A nanobody against a Rieske domain protein from Sulfolobaceae

The starting design is a nanobody that sits across several strands, a short helix and nearby loops of a Rieske domain-containing protein from Sulfolobaceae.

The target sequence: MAPVKKVKLCNISDVNEGDIKGFRIENRSLIVIKVKNKIYVYDALCTHRNCNLARMGILKDNKIVCTCHESEFDIETGKPVNGLARKPLTKYEFVIEDNTISVIIP

The starting nanobody: EVKLVESGGGLVQPGGSLRLSCAASGSLSDFLLVGWYRQTPGKQRDLVADIYATGGTKYGDSVKGRFTISRDNTKNTVYLQMNSLKPEDTAVYYCYGVKAGKPPYWGQGTQVTVSS

Structure prediction before any mutation:
């Protein structure tokens, strides 16, 4: 079992309902999404052509939409549901402790 | 602060046409997506039309072929041309726009009534 590394991203109150908030940690670009009071953490790069979803992403109709080429992903699973992307977004495990969101990376 | 203001609603007979406008107080080019939803009382908002900054468009199934969305960045305005109007198109029409990473901005709505 690889060691677990927790990296603090932000306070849960720093992410508003309907936000996509971008973070860069080490060699990774991540987004944090809050929808219906649930937190989702994904790699920021759209799997079609690596558009950065922190800059080019929106939330619409319960989907993550990359506006570069209109790829759409399911918010809960990261799976592509429409458009040109064929691979899911990379989901990150995370924990919330004392209202702090921390990602778990290998 | 961004404001979206709809205009062009009103009463029209079935088979008629209306053109809705949505004026942005800031730069329309700052939006990744602009569009229209409509709502009848007691129902959820329905997608009418989207136009992306890239020029791509999407339409709700019930309006496809009858409505056309367009944008004019020099006038900071989004248009919805509504042709062949039917009584079921009666609704409040809301303009909306989405910037990167933020929830949508919504207009106040404009009433469209299609009746004899």
């Amino acid at each position: 079992m690889a060691p677990v590394k927790k990296v603090k991203l932000c306070n849960i109150s720093d992410v508003n309902e309907g936000d996509i908030k971008g973070f860069r940690i080490e060699n990774r670009s991540l987004i944090v999404i809050k929808v219906k009071n649930k937190i989702y953490v994904y790699d920021a790069l759209c799997t079609h052509r690596n558009c950065n979803l922190a800059r080019m992403g929106i939330l619409k109709d319960n989907k993550i939409v990359c506006t570069c080429h209109e790829s759409e992903f399911d918010i809960e699973t990261g799976k592509p549901v429409n458009g040109l992307a064929r691979k899911p977004l990379t989901k990150y495990e995370f924990v919330i402790e004392d209202n702090t969101i921390s990602v778990i990376i290998p | 602060e961004v404001k979206l203001v709809e205009s062009g609603g009103g009463l029209v007979q079935p088979g008629g046409s209306l053109r809705l406008s949505c004026a942005a107080s800031g730069s329309l080019s700052d939006f990744l997506l602009v569009g229209w939803y409509r709502q009848t009382p007691g129902k959820q908002r329905d997608l009418v039309a989207d136009i992306y900054a890239t020029g791509g468009t999407k339409y709700g199934d019930s309006v496809k072929g009858r409505f056309t969305i367009s944008r004019d960045n020099t006038k900071n305005t989004v248009y919805l041309q509504m042709n062949s109007l039917k009584p079921e198109d009666t609704a409040v029409y809301y303009c909306y726009g989405v910037k990167a990473g933020k929830p949508p901005y919504w207009g106040q709505g404009t009433q469209v009534t299609v009746s004899s």

Numbering runs sequentially along each chain, with no antibody scheme. All structures and binding effects here come from computation, and none has been measured in a laboratory.

In the nanobody's CDR1, Leu32 rests on target Met56, Ile58 and Thr67, and Leu33 on Ile58 and Lys60. In CDR2, Asp50 forms a salt bridge with target Lys60, while Tyr52 lies against Thr67 and Glu70. CDR3 touches target Ile58, Arg55 and Gly18, and its Gly101 makes a backbone hydrogen bond with target Ile20. Every substitution is in the nanobody, and each variant is compared with the baseline, the best design so far.

We begin with valine 98 to isoleucine, in CDR3, which ranks higher. Both side chains pack against target Ile58, and the extra carbon probably fills that greasy contact more fully. Ile98 joins the baseline.

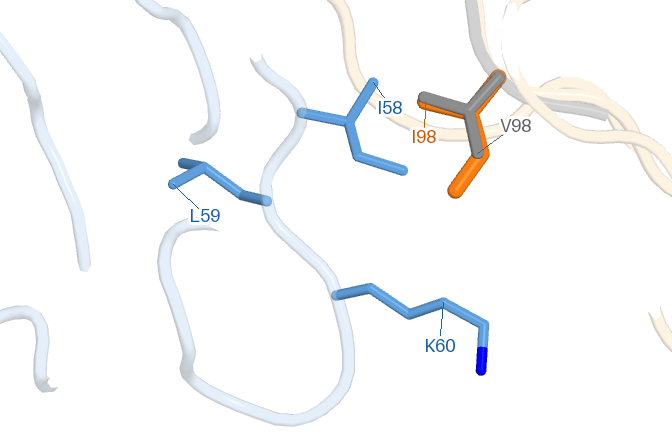
Valine 98 to isoleucine near target Ile58, Leu59 and Lys60, with the old side chain gray, the new one orange and target residues blue. In every panel, a dashed line is a polar contact in that particular model; the text goes by what most predictions agree on, which may be fewer bonds.

Leucine 32 to isoleucine, in CDR1, is predicted to be severely damaging. Leucine covers target Met56, Ile58 and Thr67, but with isoleucine the nanobody has no reliable placement. These residues are isomers, so shape seems to matter beyond hydrophobicity. Leu32 stays.

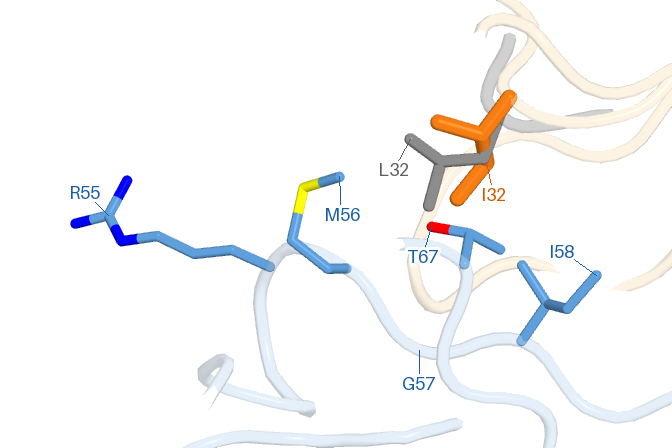
Leucine 32 to isoleucine near target Met56, Ile58 and Thr67.

The next variant combines glycine 56 to serine, lysine 99 to arginine and proline 103 to threonine, and the predicted effect is positive. In CDR2, Ser56 hydrogen bonds to target Glu70, which glycine only grazed, and nanobody Lys58 gains a salt bridge to that glutamate. In CDR3, position 99 still just brushes target Ile58, and 103 still lies against Gly18. The new polar contacts are a plausible cause, but no single substitution can take the credit. All three are kept.

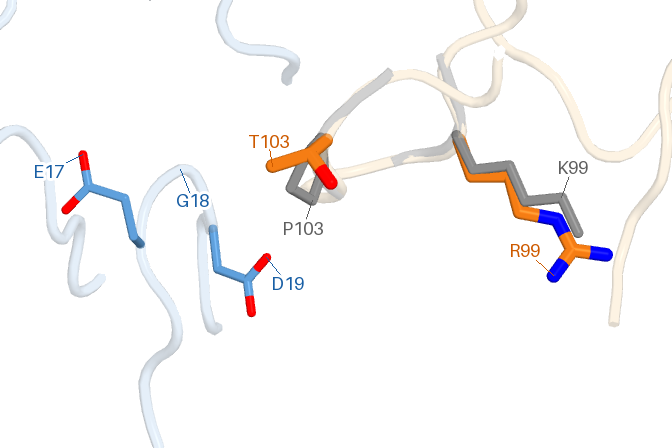
Proline 103 to threonine and lysine 99 to arginine, with target Glu17, Gly18 and Asp19.

Taking isoleucine 98 to valine again ranks lower. The contact with target Ile58 persists, so the difference presumably lies in how snugly it is filled. The baseline keeps isoleucine.

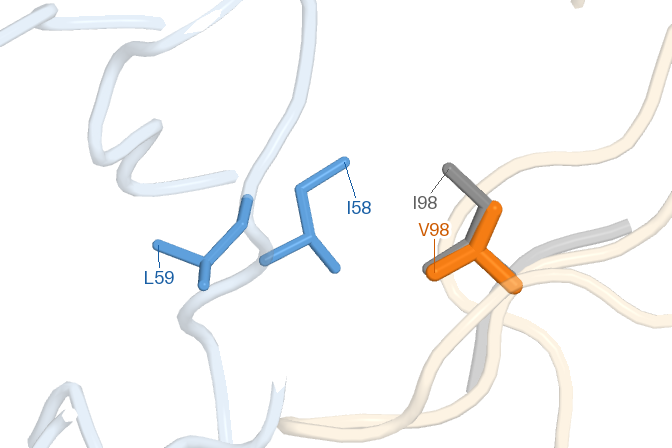
Isoleucine 98 to valine beside target Ile58 and Leu59.

Alanine 100 to isoleucine is strongly disfavored by the calculation. Either residue leans on target Arg55, but neighboring Gly101 now loses its backbone hydrogen bonds to target Ile20 and Gly57. The bulkier side chain may push CDR3 out of position, and alanine is retained.

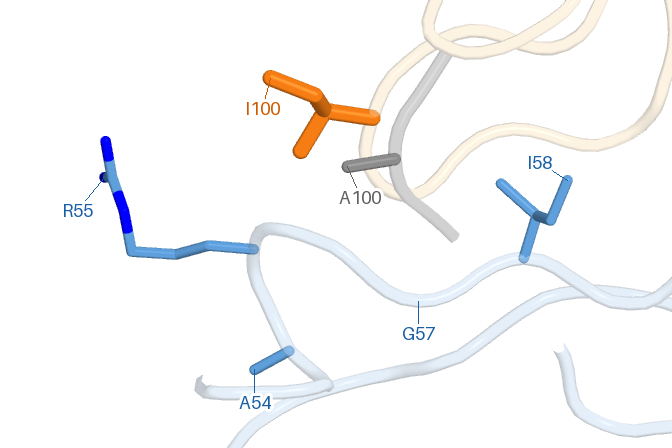
Alanine 100 to isoleucine near target Ala54, Arg55, Gly57 and Ile58.

In CDR2, tyrosine 52 to asparagine is predicted to diminish binding sharply. The ring lay across target Thr67 and Glu70, and the variant yields no trustworthy complex. A short polar amide probably cannot replace that packing surface, so tyrosine stays in the baseline.

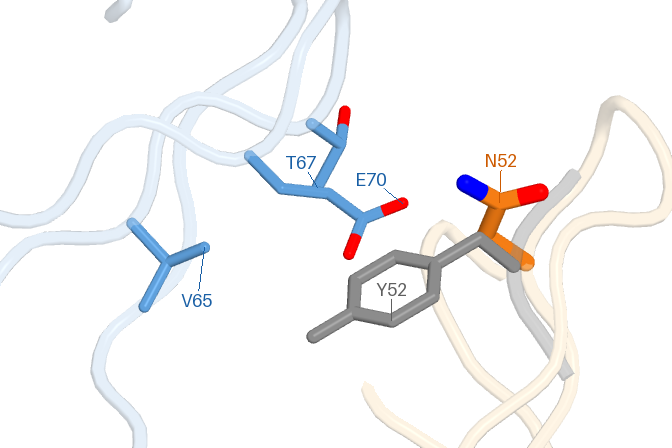
Tyrosine 52 to asparagine, laid onto the baseline pose, with target Val65, Thr67 and Glu70.

Lysine 102 to asparagine, in CDR3, is predicted to boost binding. Lysine only skimmed target Gly18 and Asp19. Asparagine hydrogen bonds to the backbone of target Gly18 and Leu59 and nestles against Ile20, Ile58 and Leu59. Its compact amide, able to donate and accept hydrogen bonds, seems well suited to these strands. There is a cost: nanobody Tyr96 leaves target Lys60, Thr103 leaves Gly18, and Gly101 loses its bond to Gly57. Asn102 is carried forward.

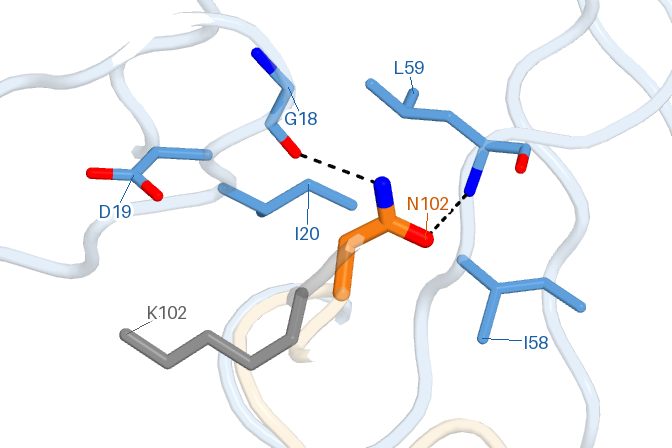
Lysine 102 to asparagine among target Gly18, Asp19, Ile20, Ile58 and Leu59.

With serine 56 to isoleucine, the predicted effect is negative. A hydrogen bond to target Glu70 gives way to simple packing, and a hydrocarbon is likely a poorer partner for a carboxylate than a hydroxyl is. Serine remains.

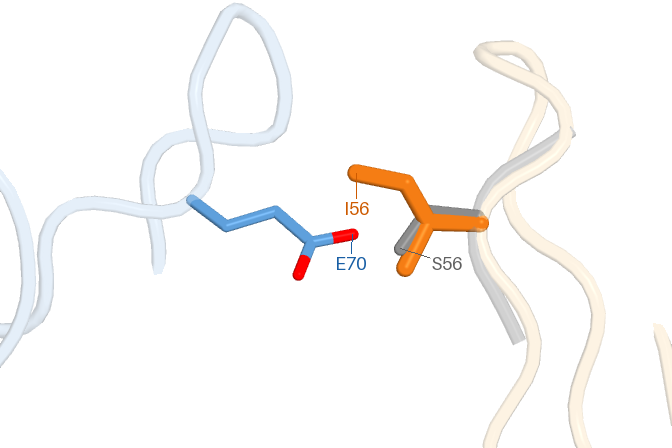
Serine 56 to isoleucine beside target Glu70.

Aspartate 50 to tyrosine ranks lower. The ring still touches target Lys60, but the salt bridge is gone, which suggests that pairing the charge is worth more than covering it. Asp50 is kept.

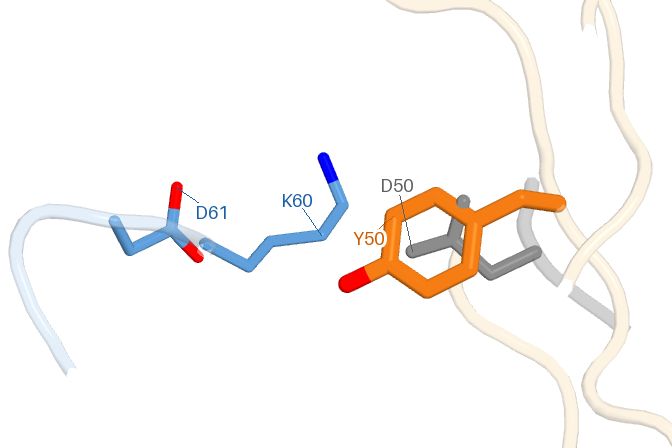
Aspartate 50 to tyrosine near target Lys60 and Asp61.

Pairing leucine 33 to aspartate with serine 56 to glycine is predicted to be very damaging. The complex cannot be placed with confidence. One substitution puts a charge where leucine met target Ile58 and Lys60, and the other removes the hydroxyl bonded to target Glu70. Earlier designs docked with glycine at 56, so suspicion falls on Asp33, though it is not tested alone. Neither is adopted.

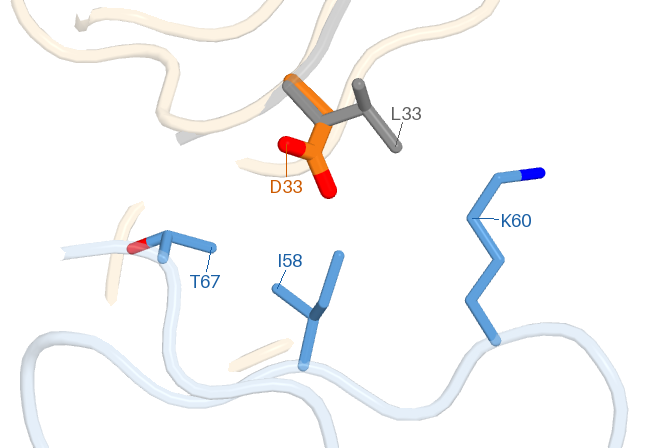
Leucine 33 to aspartate, laid onto the baseline pose, with target Ile58, Lys60 and Thr67.

Leucine 32 to isoleucine, aspartate 50 to asparagine and glycine 101 to leucine together rank far lower. No dependable binding mode emerges. The variant reshapes the contact with target Met56, Ile58 and Thr67, removes the charge facing Lys60, and adds bulk where the nanobody's backbone meets Ile20. Ile32 was already very costly alone, so we learn little about the other two. The baseline is unchanged.

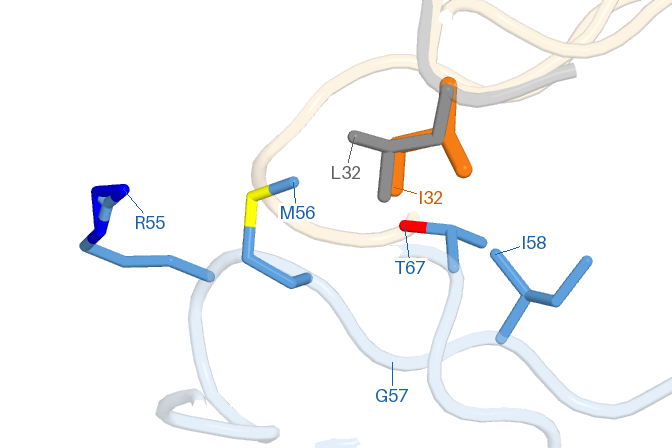
Leucine 32 to isoleucine, laid onto the baseline pose, with target Met56, Ile58 and Thr67.

The calculation strongly disfavors leucine 32 to methionine. The packing on target Met56, Ile58 and Thr67 gives way to an uncertain placement. Neither this flexible, unbranched chain nor isoleucine stands in for leucine, whose particular fork apparently fits the patch. Leucine is retained.

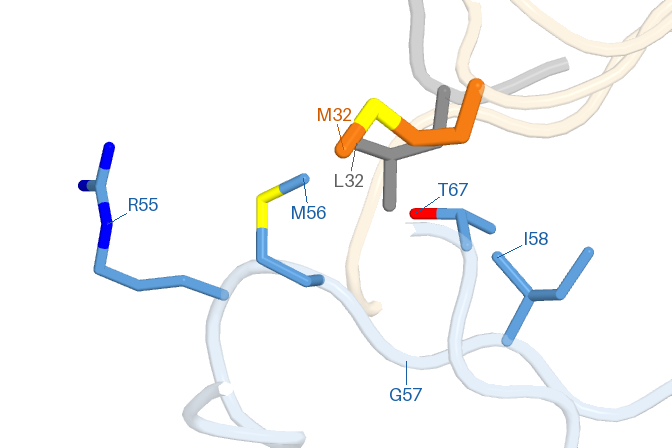
Leucine 32 to methionine near target Met56, Ile58 and Thr67.

For asparagine 102 to valine, the predicted effect is strongly negative. Valine has no side-chain group to bond with the backbone of target Gly18 and Leu59, and it also loses the surrounding packing, merely grazing Asp19. Nanobody Tyr96 and Thr103 recover their old contacts, apparently without making up the loss. Asn102 stays.

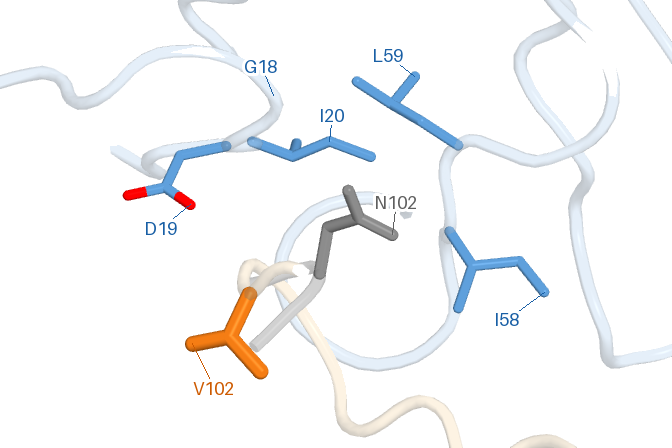
Asparagine 102 to valine among target Gly18, Asp19, Ile20, Ile58 and Leu59.

Tyrosine 52 to leucine with alanine 53 to arginine is predicted to be advantageous. Leu52 keeps the packing on target Glu70 but gives up Thr67. Where alanine had no lasting contact, Arg53 lies along target Met56 and Thr67 and hydrogen bonds to the Thr67 backbone. Nanobody Thr54 now touches and hydrogen bonds to target Glu70.

Against these gains, framework Tyr37 loses a hydrogen bond to target Lys60, and nanobody Lys58 loses a salt bridge to target Glu72 and comes near the like charge of Lys60. Leucine may preserve nonpolar packing that asparagine could not, while arginine takes over at Thr67, but their effects are not separated. Both enter the baseline.

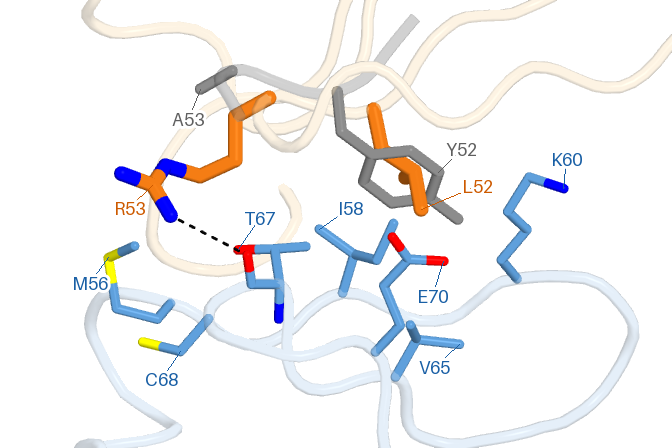
Tyrosine 52 to leucine and alanine 53 to arginine, with target Met56, Thr67 and Glu70.

Asparagine 102 to histidine ranks far lower. The bonds to target Gly18 and Leu59 give way to a complex with no settled arrangement. Histidine can hydrogen bond, but its ring probably lacks the size and geometry that let asparagine fit. The baseline keeps asparagine.

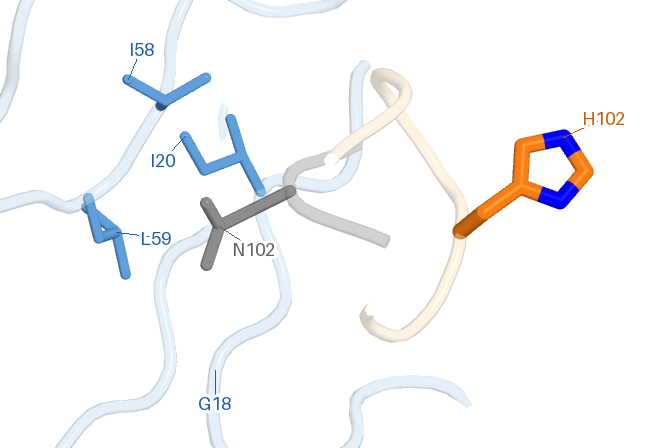
Asparagine 102 to histidine, laid onto the baseline pose, with target Gly18, Ile20, Ile58 and Leu59.

Threonine 54 to aspartate, in CDR2, is predicted to diminish binding greatly. Threonine touched and hydrogen bonded to target Glu70, whereas the variant finds no convincing position. Repulsion between neighboring carboxylates is a likely reason, and Thr54 remains.

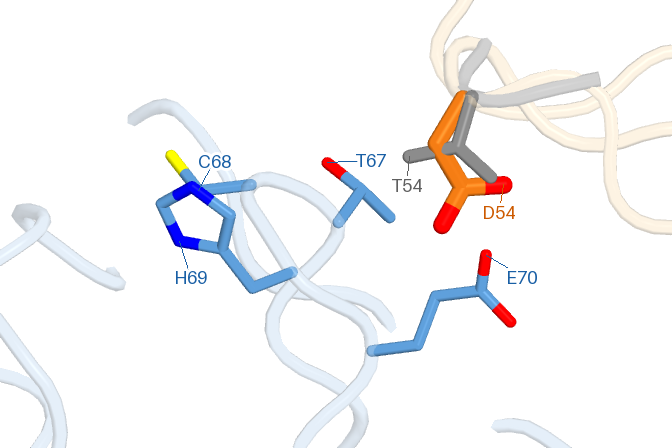
Threonine 54 to aspartate, laid onto the baseline pose, with target Thr67, Cys68, His69 and Glu70.

Aspartate 50 to histidine with serine 56 to arginine is heavily disfavored by the calculation. Arg56 gains a salt bridge to target Glu70, but His50 only rests against target Lys60, without aspartate's charge pairing. Nanobody Arg53 also loses its hold on target Thr67, and Thr54 its packing on Glu70. The new salt bridge appears not to repay these losses, though the blame cannot be divided between the substitutions. Neither is kept.

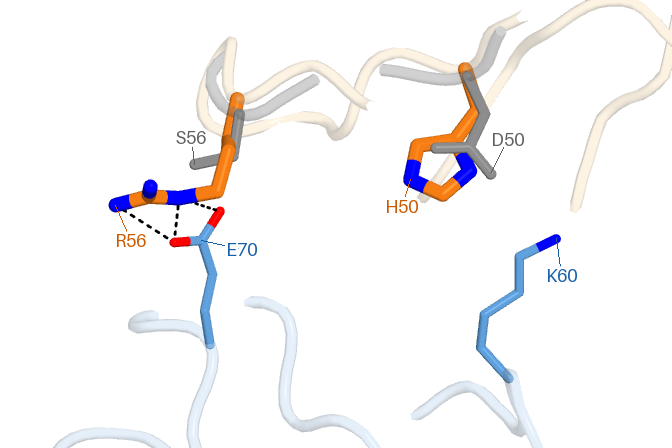
Serine 56 to arginine and aspartate 50 to histidine, with target Lys60 and Glu70.

The best design overall carries Leu52, Arg53, Ser56, Ile98, Arg99, Asn102 and Thr103. It ranks far higher than the start, and its interface is predicted with confidence.

Its sequence: EVKLVESGGGLVQPGGSLRLSCAASGSLSDFLLVGWYRQTPGKQRDLVADILRTGSTKYGDSVKGRFTISRDNTKNTVYLQMNSLKPEDTAVYYCYGIRAGNTPYWGQGTQVTVSS

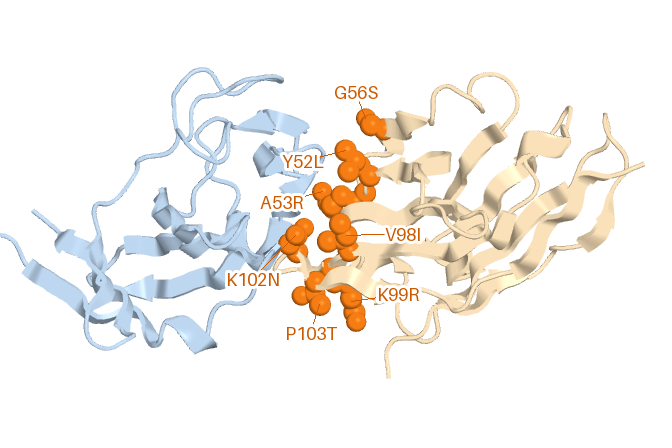
The final complex, with the target pale blue, the nanobody pale orange and side chains that differ from the start as orange spheres.

So what does this target want from a binder? The predictions favor closely fitted hydrophobic side chains around target Met56 and Ile58: leucine at nanobody positions 32 and 33, and isoleucine at 98. In CDR3 they favor a small residue at 100, with Gly101 bonded to the backbone of target Ile20, and asparagine at 102 to reach the backbone of Gly18 and Leu59. In CDR2 they favor aspartate at 50 opposite target Lys60, small hydroxyl side chains at 54 and 56 for Glu70, and the pairing of Leu52 with Arg53 to cover Glu70, Met56 and Thr67.

They argue against even conservative replacements at 32, bulk at 100, valine or histidine at 102, and asparagine at 52. They also discourage giving up the charge that faces target Lys60, or offering Glu70 an acid at 54 or a hydrocarbon at 56.